# Minibinder mutations against the thyroglobulin type-1 domain of human nidogen-1

The starting design was a 75-residue helical minibinder that lay with its second and third helices against the thyroglobulin type-1 domain of human nidogen-1. All structures were computed, and every verdict on binding reflects a prediction about the interface rather than a measurement.

Target sequence: KTRCQHEREHILGAAGATDPQRPIPPGLFVPECDAHGHYAPTQCHGSTGYCWCVDRDGREVEGTRTRPGMTPPC

Starting design: SEEKKIIKELFKDIEEILKNNKGFTEAEKKKIRDKMKEILKYAKESPKLAKLAAKSFFKSVKKDAEELKKEAEKN

Predicted starting complex, target first:
Amino acid sequence: KTRCQHEREHILGAAGATDPQRPIPPGLFVPECDAHGHYAPTQCHGSTGYCWCVDRDGREVEGTRTRPGMTPPC
Amino acid sequence: SEEKKIIKELFKDIEEILKNNKGFTEAEKKKIRDKMKEILKYAKESPKLAKLAAKSFFKSVKKDAEELKKEAEKN
């Protein structure tokens, strides 16, 4: 498993999302992994609508966090 | 509960961020406040999970505010 997949599993496990009867808690951020399991280059928080770019390690690229309705330059 | 108390303290900090950062639009503030209400409702049945979500949400709002502040300083 990739770093992104491990991070998702850790966060979802801590949030109890492995129980199909429990939805993901509101406000929780879970990183998005692409079809190959790597971090998707654009990450967004659905609760705020802000998006940002990440590097290959999932680290936010400084200065790329963008307001709702705009697309960061990834 | 102790979790609910911690959640309310985090939300007090979020409200201060919204008050002190003029860069947030009224629509953005409303969205953030509505989410805080959702988290408090969720805390009634799942306080420990709600605390986890509240901490995640606070970090995100704080980062959004820091970015808005940096943009204001550049202009």

Helix 2 rested on target loop residues Pro25–Gly27, Ser47 and Thr48. Helix 3 ran from target Ala14 and Ala15, past target Leu28 and His45, to a charged patch around target Arg65. Each design was compared with its parent, the best design so far.

## Design 1: K31R, K35T, S60E

In helix 2, Lys31 touched target Thr48, and Lys35 touched target Pro26, Gly27 and Ser47. In helix 3, Ser60 met target His45. The combination was predicted to improve binding and became the parent.

Arg31 hydrogen-bonded to the backbone of target Gly46 and Ser47, Thr35 kept only target Ser47, and binder Glu60 formed a salt bridge with target Arg65. The new polar contacts probably helped, though no mutation was isolated.

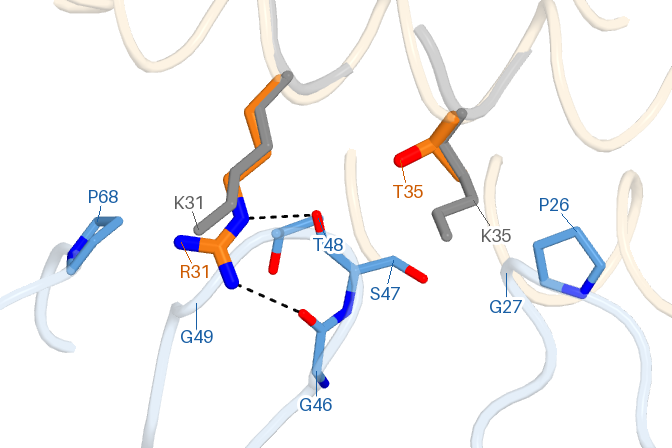
K31R and K35T near target Pro26 and Gly46–Thr48, with old side chains gray, new ones orange and target residues blue. In every panel, a dashed line is a polar contact in that particular model; the text goes by what most predictions agree on, which may be fewer bonds.

## Design 2: E38S, E67N

Glu38 in helix 2 lay against target Pro26, and Glu67 in helix 3 against target Arg65. The design ranked slightly lower and was dropped. Both shorter side chains kept their partners, but the salt bridge from Lys70 to target Glu62 disappeared, a possible small cost.

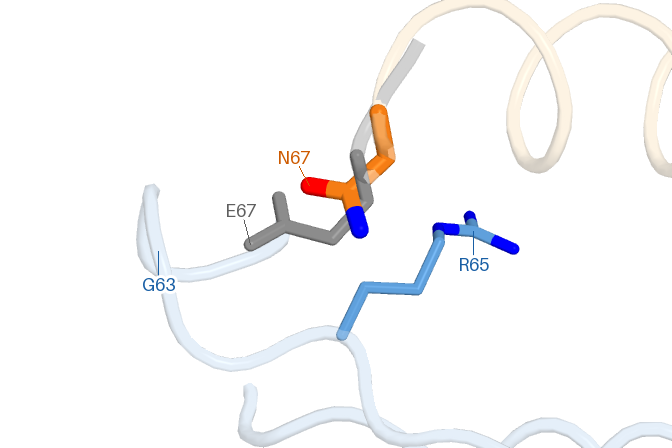
E67N beside target Gly63 and Arg65.

## Design 3: E38Y, K63Q

Glu38 touched target Pro26, while Lys63 in helix 3 sat against the like-charged target Arg65. The pair was computed to be unfavorable, so the parent stayed. Tyr38 still met target Pro26, and Gln63 replaced the apparent repulsion with a hydrogen bond. These contacts did not explain the result.

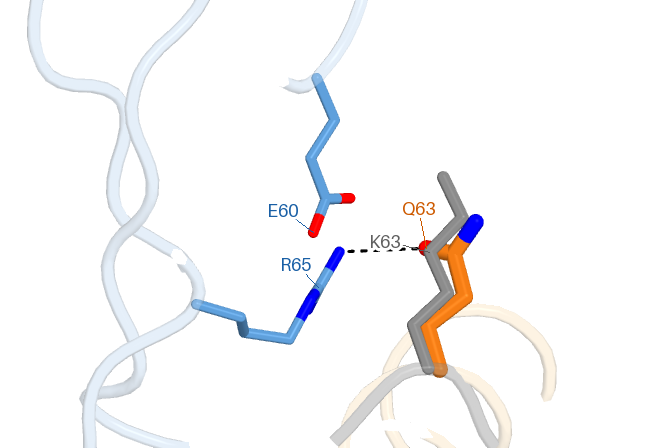
K63Q beside target Glu60 and Arg65.

## Design 4: E28Y, L49K, D64I

Glu28 in helix 2 hydrogen-bonded to target Tyr50 and paired with target Arg67. In helix 3, Leu49 touched target Ala15, and Asp64 met target Tyr50 and Arg65. The design ranked about level with the parent, which was retained.

Salt bridges from positions 28 and 64 vanished, but Tyr28 and Ile64 both packed against target Thr48 and Tyr50, and Lys49 reached target Gly16. New packing may have offset the lost charge pairs.

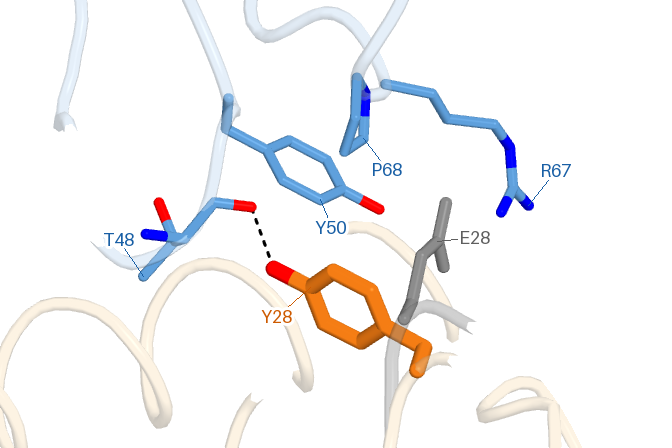
E28Y among target Thr48, Tyr50, Arg67 and Pro68.

## Design 5: E45I, D64Y

Glu45 in helix 2 had no lasting target contact; Asp64 touched target Tyr50 and formed a salt bridge with target Arg65. This design underperformed badly in silico and was discarded.

Ile45 reached target Arg22. Tyr64 gave up the salt bridge and lay on target Thr48 and Tyr50, while Glu28 lost its hold on that tyrosine. Since Design 4 tolerated isoleucine here, crowding by the ring seemed likelier than lost charge, although E45I could also have contributed.

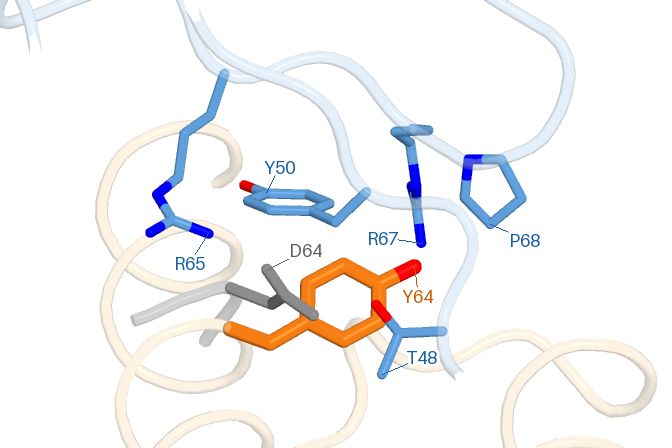
D64Y among target Thr48, Tyr50, Arg65 and Arg67.

## Design 6: A53Q, D64N

Ala53 in helix 3 touched target Pro25, and Asp64 met target Tyr50 and Arg65. The design outperformed the parent in silico and replaced it.

Gln53 kept its packing and added a hydrogen bond to the backbone of target Pro26, while Phe57 gained a backbone hydrogen bond with target Gly27. Asn64 exchanged the salt bridge for a hydrogen bond to target Arg65. Better anchoring of the proline-rich loop, whose carbonyls can accept bonds from an amide, was a plausible reason.

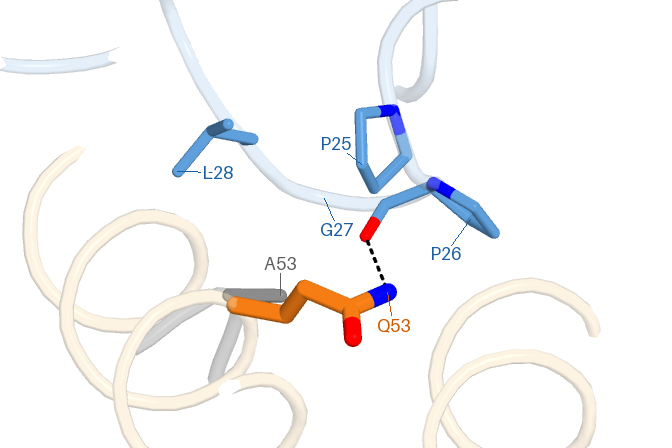
A53Q beside target Pro25–Leu28.

## Design 7: K62E, E67Q

Lys62 in helix 3 had no regular partner on the target, and Glu67 touched target Arg65. Predicted binding was essentially unchanged, and the parent stayed. Binder Glu62 remained outside the interface, and Gln67 added contact with target Gly63, apparently of little value.

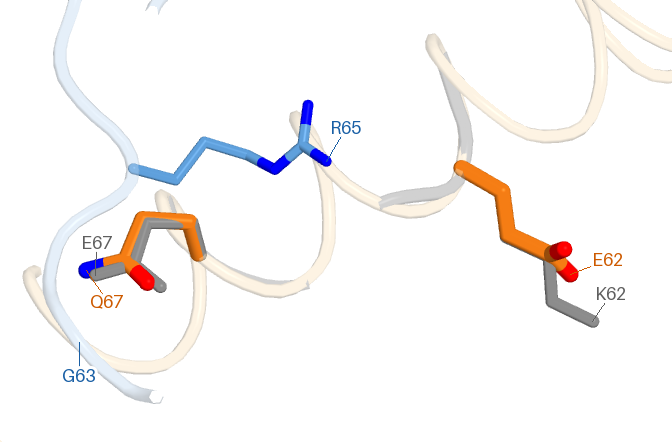
E67Q and K62E, with target Gly63 and Arg65.

## Design 8: L18F, T35V, E60D

Leu18 in helix 1 was off the interface, and Thr35 touched target Pro26 and Ser47. Binder Glu60 met target Phe29, His45 and Arg65. Together the mutations were expected to hurt and were not kept.

Phe18 stayed off the target and Val35 retained its partners. Asp60 kept the salt bridge and hydrogen-bonded to target Thr48 but lost target Phe29, so its shorter reach may have mattered.

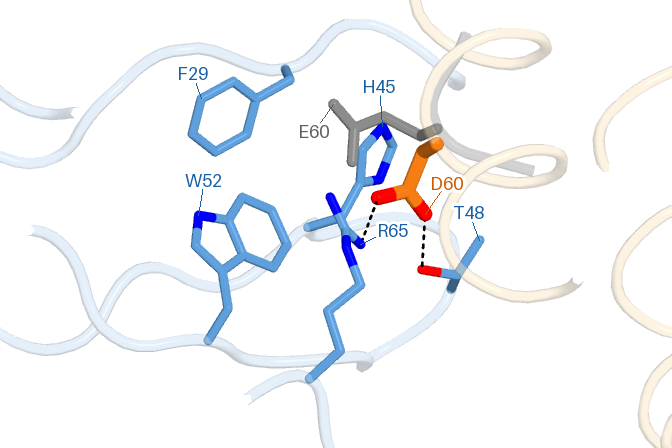
E60D among target Phe29, His45, Thr48 and Arg65.

## Design 9: I39W, Y42F, L52F

Ile39 and Tyr42 in helix 2 rested on target Pro26, and Leu52 in helix 3 on target Ala14, Ala15 and Leu28. The design ranked far lower and was rejected.

Trp39 hydrogen-bonded to the backbone of target Pro26, Phe42 shifted to target Pro25, and Phe52 added target Ile11. However, Gln53 and Ser56 lost their hydrogen bonds to the target backbone, suggesting that the added bulk had displaced the loop.

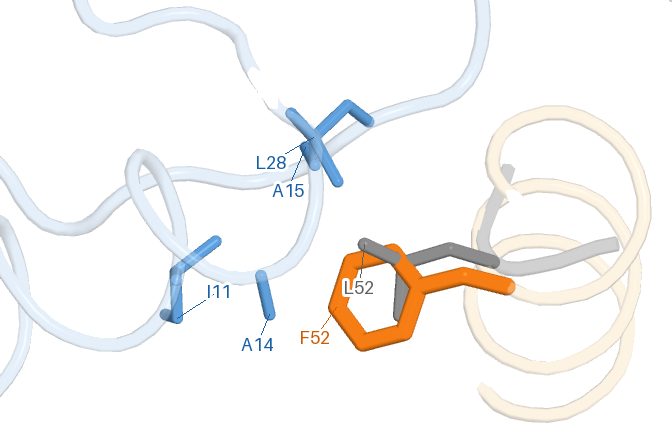
L52F among target Ile11, Ala14, Ala15 and Leu28.

## Design 10: K41E, E67Q

Lys41 in helix 2 made no consistent target contact, while Glu67 lay on target Arg65. The pair was computed to be roughly neutral, leaving the parent in place. Gln67 again reached target Gly63, and Glu41 found no partner, which probably made its charge unimportant.

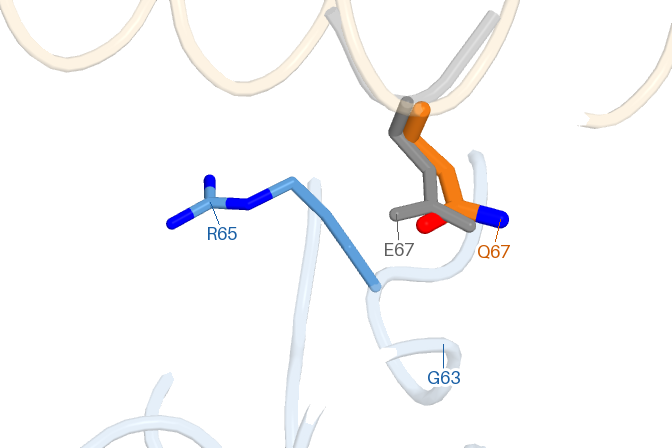
E67Q beside target Gly63 and Arg65.

## Design 11: Q53G, E60S, E67Q

Gln53 held target Pro25 and Pro26, binder Glu60 met target Phe29, His45 and Arg65, and Glu67 touched that same arginine. The mutations were predicted to impair binding and were dropped.

Gly53 only grazed the loop, Ser60 kept just target His45, and Gln67 behaved as before. The lost hydrogen bond at position 53 and salt bridge at position 60 were the likely costs.

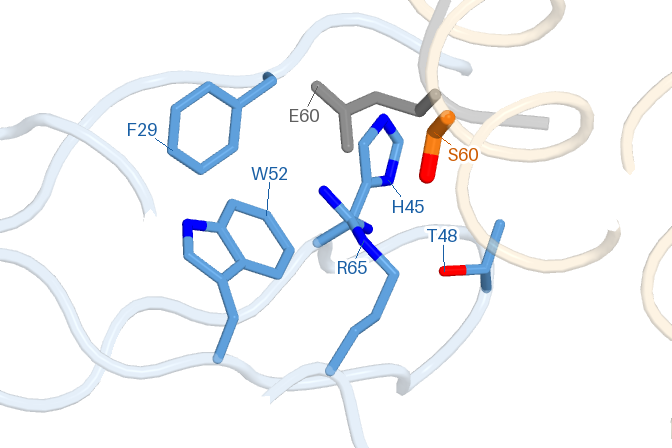
E60S among target Phe29, His45 and Arg65.

## Design 12: R31H, Q53L, S56I

Each original residue hydrogen-bonded to the target backbone: Arg31 at target Gly46 and Ser47, Gln53 at target Pro26, and Ser56, in helix 3, at target Phe29. The set was computed to be strongly unfavorable, and the parent remained.

All those bonds disappeared. Leu53 still packed against the target prolines, but His31 and Ile56 hardly made contact. Leucine and isoleucine side chains cannot hydrogen-bond, and histidine probably lacked the reach.

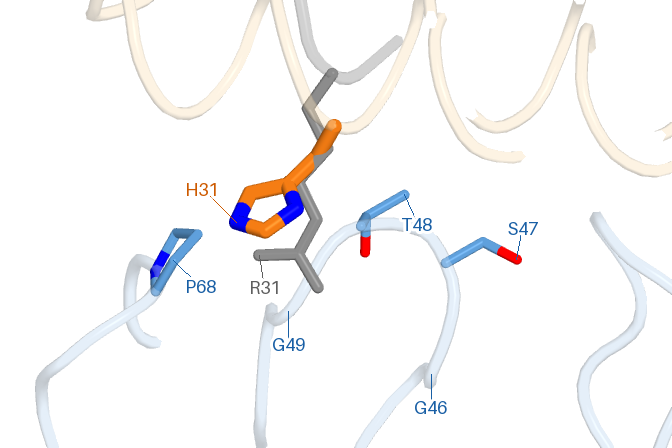
R31H beside target Gly46–Gly49 and Pro68.

## Design 13: Y42L, F57L, E67Q

Tyr42 touched target Pro26, and Glu67 target Arg65. Phe57 in helix 3 covered target Gly27, His45, Ser47 and Thr48. The design roughly matched the parent in silico and was not adopted.

Leu42 left the interface, Gln67 added target Gly63, and Leu57 kept only target Gly27, including the backbone hydrogen bond. Both aromatic rings therefore seemed dispensable.

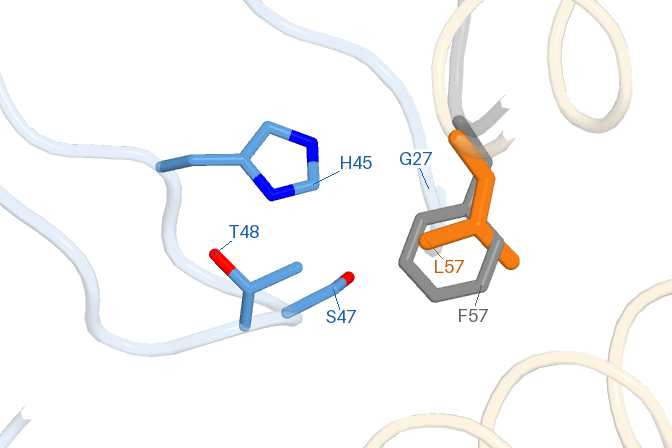
F57L among target Gly27, His45, Ser47 and Thr48.

## Design 14: G23E, L49I, F57L

Gly23, in the loop before helix 2, brushed target Arg67. Leu49 touched target Ala15, and Phe57 covered target Gly27, His45, Ser47 and Thr48. The design ranked higher and became the parent.

Glu23 restored a backbone hydrogen bond to target Arg67 seen in the starting design. Ile49 kept target Ala15, and Leu57 target Gly27. Ser56 and Asn64 gained hydrogen bonds to target Gly27 and Thr48, respectively. The extra bonds may have helped, but no single mutation could be credited.

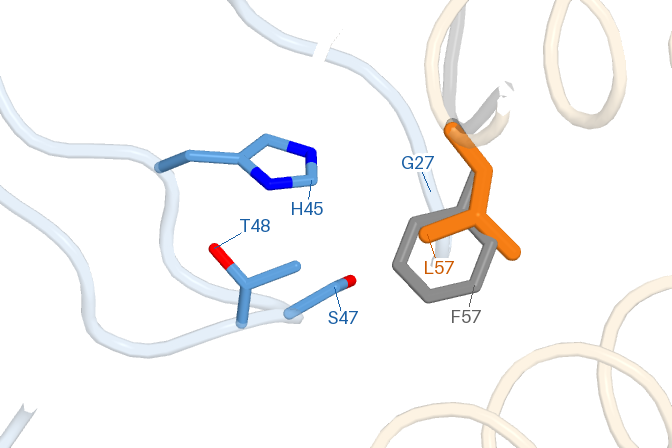
F57L beside target Gly27, His45, Ser47 and Thr48.

## Design 15: Q53G, E67Q, K70R

Gln53 held target Pro25 and Pro26, Glu67 touched target Gly63 and Arg65, and Lys70 in helix 3 paired with target Glu62. The changes were expected to hurt and were discarded.

Gln67 kept the same partners, but Gly53 lost the hydrogen bond and Arg70 the salt bridge. Either loss could have mattered; the first echoed Design 11.

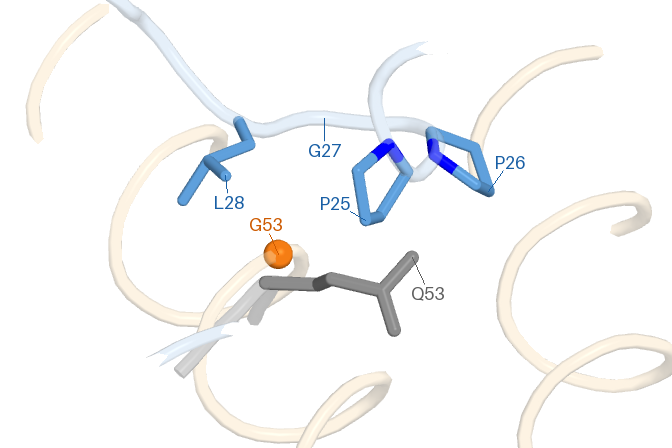
Q53G beside target Pro25–Leu28.

## Final design: G23E, K31R, K35T, L49I, A53Q, F57L, S60E, D64N

Design 14, which inherited the mutations of Designs 1 and 6, was the best overall. It ranked far higher than the start, with a confidently predicted interface.

Final sequence: SEEKKIIKELFKDIEEILKNNKEFTEAEKKRIRDTMKEILKYAKESPKIAKLQAKSLFKEVKKNAEELKKEAEKN

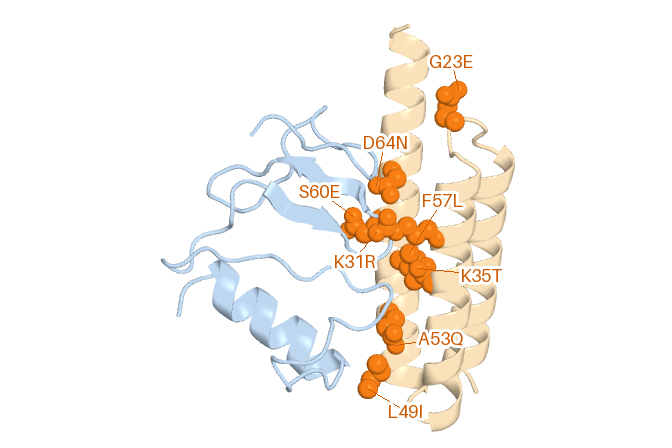
The final complex, with the target pale blue, the binder pale orange and mutated side chains as orange spheres.

## What this target wants from a binder

The predictions favored polar side chains that hydrogen-bonded to the backbone of the target's loops: arginine at binder position 31, glutamine at 53 and serine at 56. Near target Arg65, they favored a long acidic side chain at binder position 60 and a compact amide at 64. Leucine sufficed at 57, and 67 accepted glutamate or glutamine.

Because mutations came in groups, these preferences remained inferences. The predictions argued against removing the bonds to the target backbone, shortening binder residue 60, placing tyrosine at 64, or enlarging 39 and 52 together with aromatic rings.